Researcher: The target is a DUF2390 domain-containing protein from Thioalkalivibrio sp.

Target sequence: MSPSPRPPDPEAFWSFAVAAWDRADVRDLLLRWQEQHGIDVIFLLFACWLPQALPPAHWTALESAATDWNTTVTRRIRALRRRVRTIDWPQGYEAALGLELASERIEATWLARATGTAEDPIRRPDLDQRIGCLFGQLPPAERTAFLAAIRPRP

Starting minibinder sequence: LLIIRRRDRFWSAFYAYLKKIRKRRDDDDDDDDDDDDREYEALFEIGEEFEDLMERFEEMSRALQ

Co-folded model of the target and the binder:
């Protein structure tokens, strides 16, 4: 059979992201990176999950759009959630948290769609190289430990 | 459709909370405190920000269809 390349499945990516987040050691590191380095956690996890090579210009375009969404939407929701916490309004806090999760899922869906079908899907990505190029601001030892903690897809 | 349900749920919770704050102030009597005015302002600023964010969600939801 001549199988066509398939576009990335946003539901499969989301399942990966949720599984990574459920591990406390991974979650704590991701939260620290988000706080200390401004890391877009969804984009980082997408780069770890995506089982296909992309040209550098395509990564740049994905990063630029993900950054725009993160700075104009997701970070604002996070700030809103923190403000709601200061007024002790549990239902409002839950609403803001739900909206934050929804904004992250929108980003995940958009990243999968904007990646499109691989033109050269045969190569397996070198995650150390990919993450080092995209997230060079992160300490190398922490990147190595993080990648050892998550399991890349075959 | 999901966005409409999030908006309705938020405003229901908002007005329930507003009602609770008003009852608390009525029970405390004599309300000349500027801090109470700041509390209302903070709450309504939160509501305005939420609506603005819901508009952004609606725009993106249409773009993803």
């Amino acid at each position: 059979m001549s199988p066509s390349p398939r576009p990335p499945d946003p539901e499969a990516f989301w399942s990966f992201a949720v599984a990574a987040w459920d591990r406390a050691d991974v979650r704590d590191l991701l939260l620290r990176w988000q706080e200390q380095h401004g890391i877009d956690v969804i984009f980082l996890l997408f780069a770890c999950w995506l089982p296909q090579a992309l040209p550098p210009a395509h990564w740049t375009a994905l990063e630029s759009a993900a950054t725009d969404w993160n700075t104009t939407v997701t970070r604002r929701i996070r700030a809103l959630r923190r403000r709601v916490r200061t007024i002790d309004w549990p239902q409002g806090y839950e609403a803001a948290l739900g909206l934050e999760l929804a904004s992250e899922r929108i980003e995940a869906t958009w990243l999968a769609r904007a990646t499109g079908t691989a033109e050269d899907p045969i190569r397996r990505p070198d995650l150390d190289q990919r993450i080092g190029c995209l997230f060079g601001q992160l300490p190398p030892a922490e990147r190595t430990a993080f990648l050892a903690a998550i399991r890349p897809r075959p | 459709l999901l966005i409409i349900r999030r908006r309705d749920r938020f405003w229901s919770a908002f007005y329930a909370y507003l009602k609770k704050i008003r009852k608390r102030r009525d029970d405390d009597d004599d309300d000349d405190d500027d801090d109470d005015d700041r509390e209302y302002e903070a709450l309504f600023e939160i509501g305005e920000e939420f609506e603005d964010l819901m508009e952004r969600f609606e725009e993106m939801s249409r773009a993803l269809q």

Modeller: However plausible they look, the structures and binding effects here are computed, not measured.

Researcher: What does mutating the binder's Glu39 to Lys do?

Modeller: It is predicted to be helpful. Glu39, in the second helix, has no lasting contact with the target, whereas Lys lies against target Ile87, perhaps using its long hydrocarbon stem. This design becomes the parent sequence.

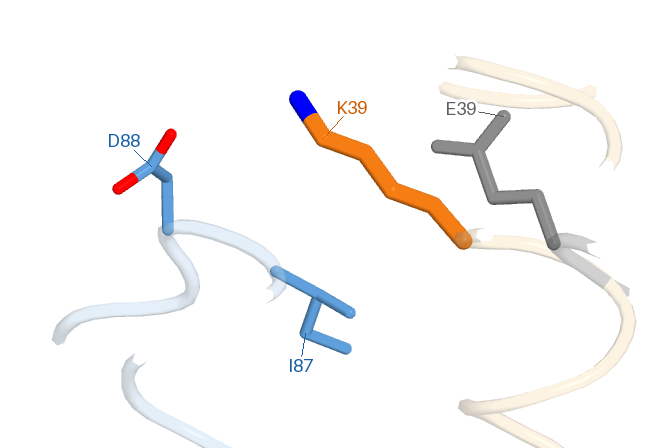
Glu39 to Lys near target Ile87 and Asp88, with the old side chain gray, the new one orange and target residues blue. These views use one predicted model apiece and draw its polar contacts as dashes; the discussion ignores those that don't recur across predictions.

Researcher: And Phe10 to Met, in the binder's first helix?

Modeller: That ranks far lower and is dropped. Met keeps Phe's contact with target Trp89 and adds Ala95, but binder Ile46 loses target Ile87. A flexible chain may be a poor substitute for a flat ring here.

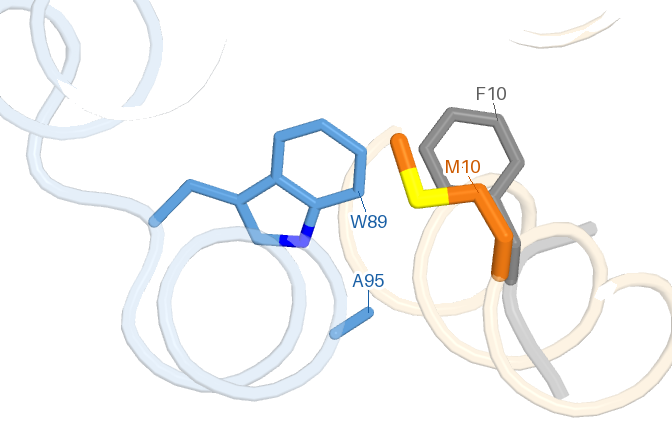
Phe10 to Met, with target Trp89 and Ala95.

Researcher: What about Phe14 to Tyr, Glu49 to Leu and Leu64 to Arg together?

Modeller: They are predicted to be neutral, so the parent sequence stays. Tyr14 still meets target Trp89. Leu49 gives up a salt bridge to target Arg76 and touches Arg83, while Arg64 hydrogen-bonds to the backbone of target Ala65. Gains and losses may cancel.

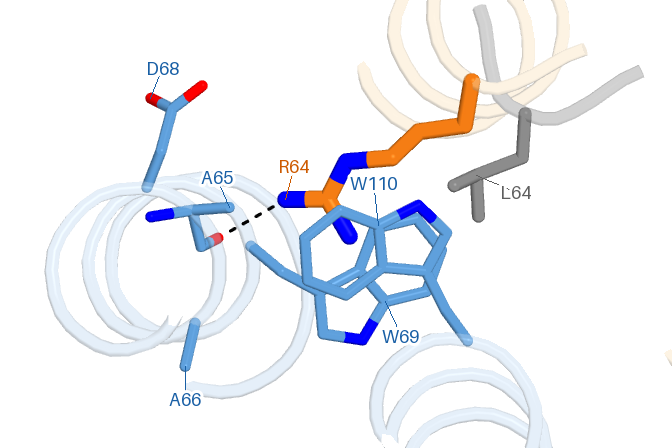
Leu64 to Arg, with the old binder laid onto the new pose, near target Ala65, Trp69 and Trp110.

Researcher: Suppose the binder takes Arg6 to Ile, Tyr17 to Lys and Leu53 to Ile.

Modeller: The design ranks about level and is not kept. Ile6 trades a hydrogen bond to the backbone of target Gly98 for contact with Leu99. Lys17, like Tyr, bonds to the backbone of the target's Ile87 loop, and Ile53 retains target Arg76 and Ile77 but loses Val73.

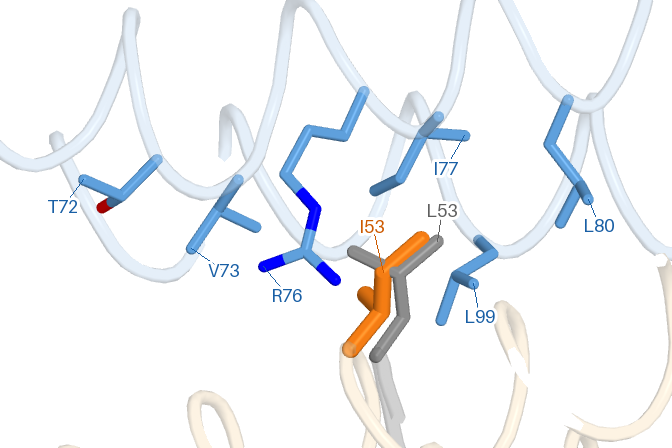
Leu53 to Ile, with target Val73, Arg76, Ile77 and Leu80.

Researcher: How do Phe10 to Trp, Ala13 to Ser and Phe14 to Met fare?

Modeller: They come out behind in the prediction and are discarded. All three positions still touch target Trp89, with Ser13 adding a hydrogen bond to it and Trp10 reaching Gly92 and Ala95. Binder Ile46 again loses target Ile87, but no single mutation can be blamed.

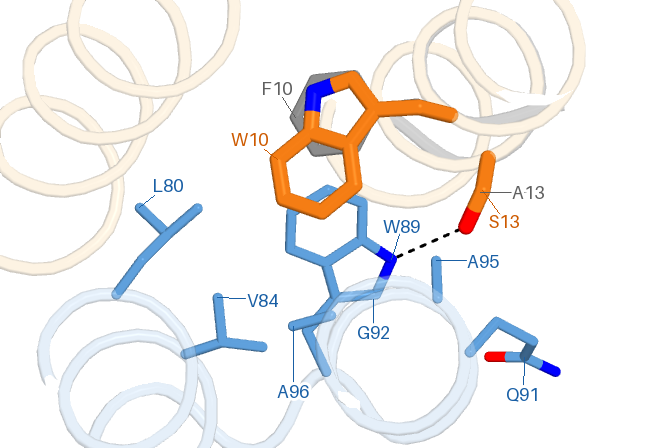
Phe10 to Trp and Ala13 to Ser, around target Trp89, Gly92 and Ala95.

Researcher: And Leu53 to Ile by itself?

Modeller: It is predicted to be beneficial and joins the parent sequence. This second-helix side chain exchanges target Val73 for Leu80 while keeping Arg76 and Ile77, and binder Phe10 gains target Leu80 and Ala95. Ile's branching may seat the helices better, a benefit its earlier companion mutations seem to have masked.

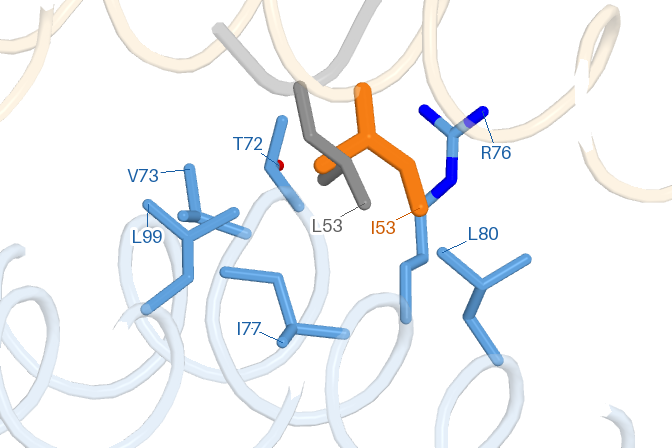
Leu53 to Ile, with target Val73, Arg76, Ile77 and Leu80.

Researcher: What happens with Ile3 to Phe, Ala13 to Leu and Leu64 to Met?

Modeller: This design ranks higher, and all three are carried forward. Ile3 touches only target Ile106, whereas Phe also spans Ile77, Leu99, Ala102 and Ser103. Leu13 keeps target Gln91 but leaves Trp89, and Met64 retains target Trp69 and Trp110. Covering that largely hydrophobic patch with a ring is an attractive explanation, though the credit belongs to the set.

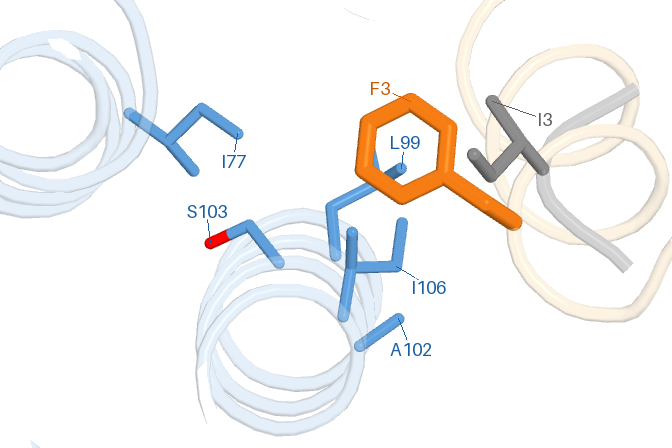
Ile3 to Phe, with target Ile77, Leu99, Ala102, Ser103 and Ile106.

Researcher: What about the binder's Tyr17 to Lys alone?

Modeller: The mutation is predicted to be harmless but brings no gain, so Tyr stays. Lys still rests against target Trp89 while losing Tyr's hydrogen bonds to the Ile87 and Asp88 backbone, which suggests those bonds are dispensable.

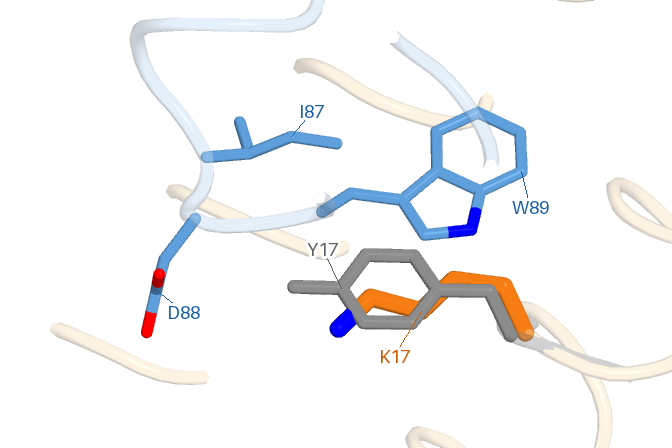
Tyr17 to Lys, with target Ile87, Asp88 and Trp89.

Researcher: And Phe14 to Ile, a turn earlier in that helix?

Modeller: That is predicted to be harmful and is rejected. Ile still touches target Trp89, but binder Phe10 loses target Leu99 and binder Tyr17 loses its bond to target Asp88. An aromatic ring may suit the tryptophan better, consistent with the designs carrying Tyr14 and Met14.

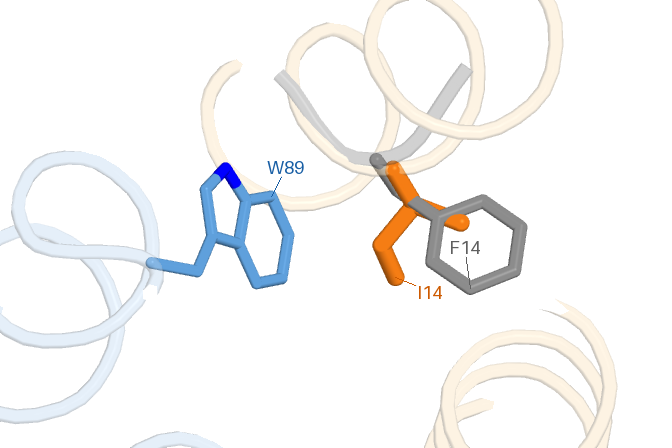
Phe14 to Ile, beside target Trp89.

Researcher: How does the binder do with Tyr17 to Lys, Lys19 to Arg and Arg56 to Asp?

Modeller: Its rank is essentially unchanged, and so is the parent sequence. Lys17 keeps a backbone bond to target Asp88, and position 19 makes no steady contact as either residue. Asp56 forms a salt bridge with target Arg76 as binder Asp52 loses its own.

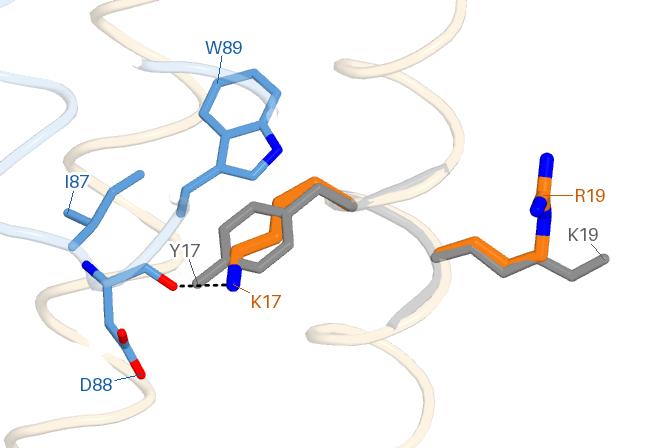
Tyr17 to Lys and Lys19 to Arg, with target Ile87, Asp88 and Trp89.

Researcher: What does Ile46 to Glu do in the binder's second helix?

Modeller: It is predicted to be strongly deleterious and is not adopted. Ile46 nestles against target Leu80, Arg83 and Val84. With Glu, the binder cannot be placed reliably, so its new contacts are unknown. Burying a charge against Leu80 and Val84 is probably costly, even with an arginine nearby.

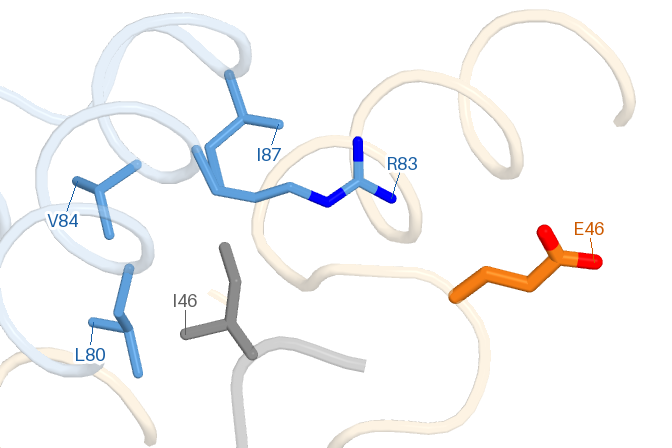
Ile46 to Glu, laid onto the earlier design's pose, with target Leu80, Arg83, Val84 and Ile87.

Researcher: And Arg6 to His, Lys39 to Arg and Phe50 to Glu?

Modeller: The combination ranks lower, leaving the parent sequence in place. His6 keeps target Gly98 and Leu99 and adds Ala102, and Arg39 still meets target Ile87. Glu50, however, loses Phe's contacts with target Leu80 and Leu99. That lost hydrophobic cover is the likeliest cause, though it is not isolated.

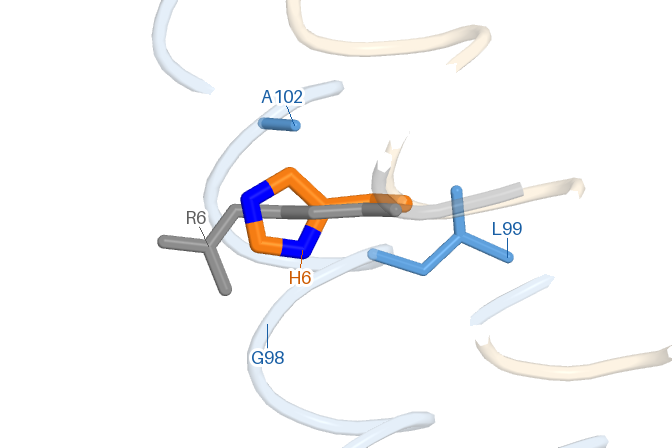
Arg6 to His, with target Gly98, Leu99 and Ala102.

Researcher: What if Arg56 to Asp is the only mutation?

Modeller: It is predicted to be neutral, and Arg stays. Both side chains touch target Thr72. Asp56 again pairs with target Arg76 while binder Asp52 lets go, so the salt bridge simply changes hands.

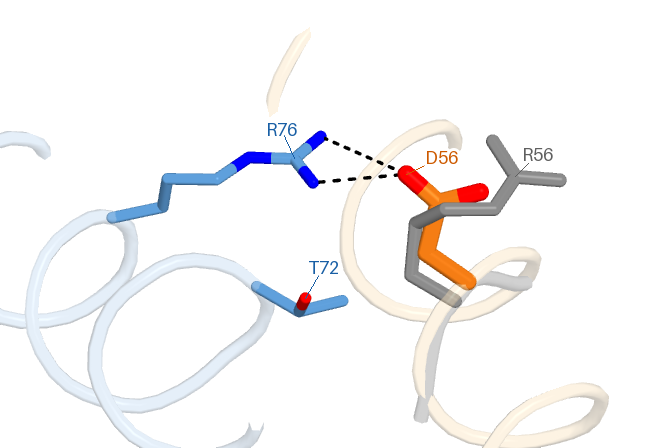
Arg56 to Asp, with target Thr72 and Arg76.

Researcher: And the binder's Asp52 to Ser?

Modeller: That ranks neither higher nor lower and is set aside. A hydrogen bond replaces the salt bridge to target Arg76, so a charge at this position appears optional.

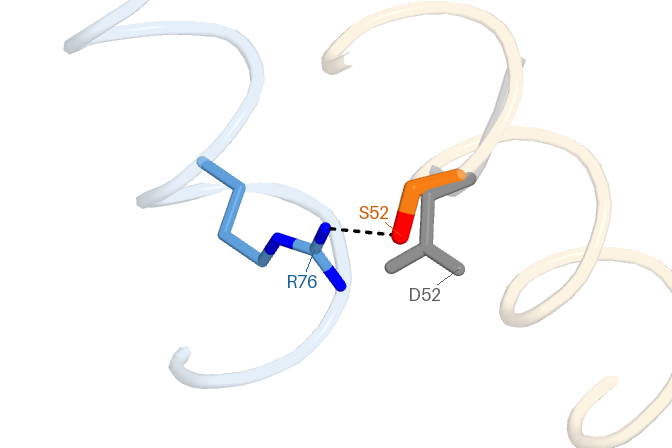
Asp52 to Ser, beside target Arg76.

Researcher: What comes of Ala42 to Thr in the same helix?

Modeller: It comes out level in the prediction, so Ala remains. Ala only grazes target Arg83 and Ile87, while the larger Thr makes fuller contact with Ile87, apparently too small an addition to matter.

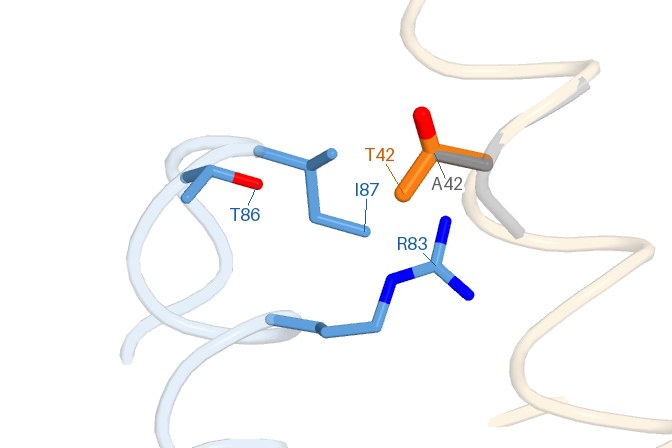
Ala42 to Thr, with target Arg83, Thr86 and Ile87.

Researcher: How about the binder's Phe10 to Arg?

Modeller: The design falls far behind in the prediction and is dropped. In the parent sequence, Phe10 sits among target Leu80, Trp89, Ala95, Ala96 and Leu99. Arg keeps only Ala95 of these and bonds to the backbone of target Glu94. The binder shifts, and its Phe3 loses target Ile77, Leu99 and Ser103. With Met also doing badly, Phe's shape probably matters as well as its hydrophobicity.

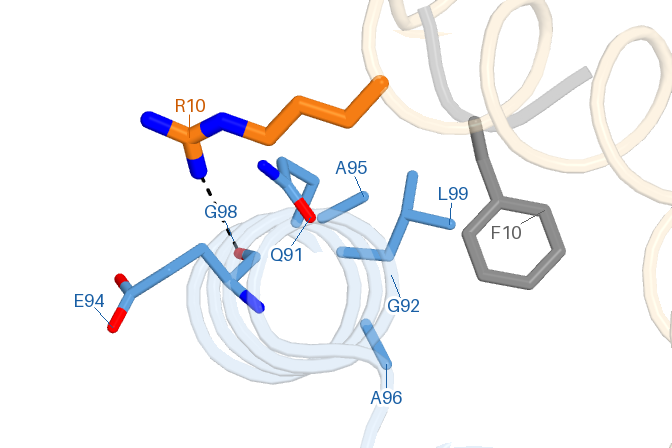
Phe10 to Arg, with target Glu94, Ala95, Ala96 and Leu99.

Researcher: And Phe57 to Tyr, in the binder's second helix?

Modeller: It is predicted to be harmless, without earning a place. Tyr keeps target Trp69 but loses Ile106, while binder Ile53 gains target Val73. The added hydroxyl seems to be tolerated.

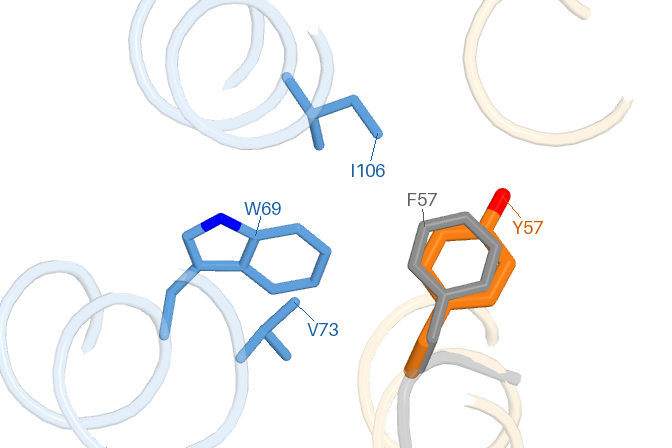
Phe57 to Tyr, with target Trp69, Val73 and Ile106.

Researcher: What about the binder's Glu45 to Asp?

Modeller: That is predicted to be neutral, and Glu is retained. The shorter Asp loses the salt bridge and only brushes target Arg83, so this pairing seems to contribute little.

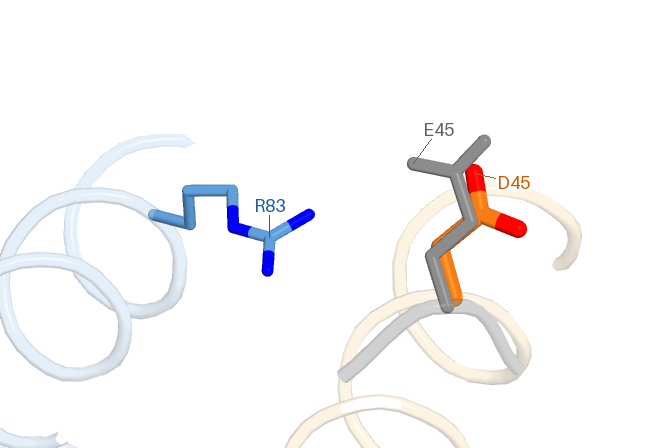
Glu45 to Asp, beside target Arg83.

Researcher: Which design is best overall?

Modeller: The one combining Ile3 to Phe, Ala13 to Leu, Glu39 to Lys, Leu53 to Ile and Leu64 to Met. It ranks far higher than the start, with a confidently predicted interface.

Its sequence is: LLFIRRRDRFWSLFYAYLKKIRKRRDDDDDDDDDDDDRKYEALFEIGEEFEDIMERFEEMSRAMQ

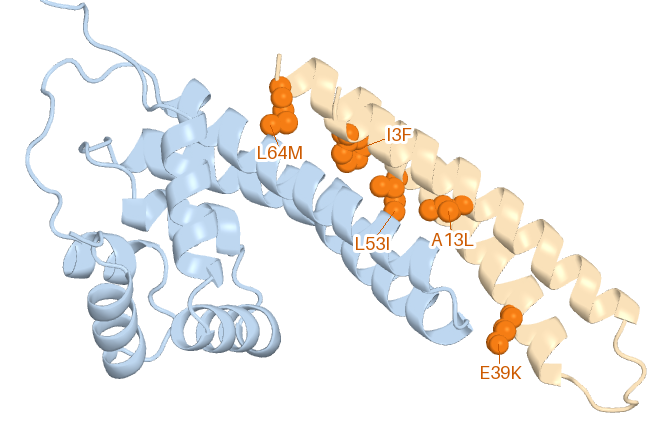
The whole final complex, with the target pale blue, the binder pale orange and side chains that differ from the start as orange spheres.

Researcher: So what does this target want from a binder?

Modeller: The predictions favor hydrophobic cover of target Ile77, Leu80, Val84, Trp89 and Leu99. On the binder's first helix, that means Phe at position 10 and an aromatic ring at 14, beside target Trp89. On the second, it means Ile at 46 and 53 and probably Phe at 50. Lys39 is favored against target Ile87. Phe3, Leu13 and Met64 are favored as a group, and either Phe or Tyr serves at 57, against target Trp69.

Polar contacts look more forgiving, since positions 17, 45, 52 and 56 each accept a substitution with little predicted effect. The predictions argue against charges at 10, 46 and probably 50, and against exchanging the rings at 10 and 14 for nonaromatic side chains, even hydrophobic ones.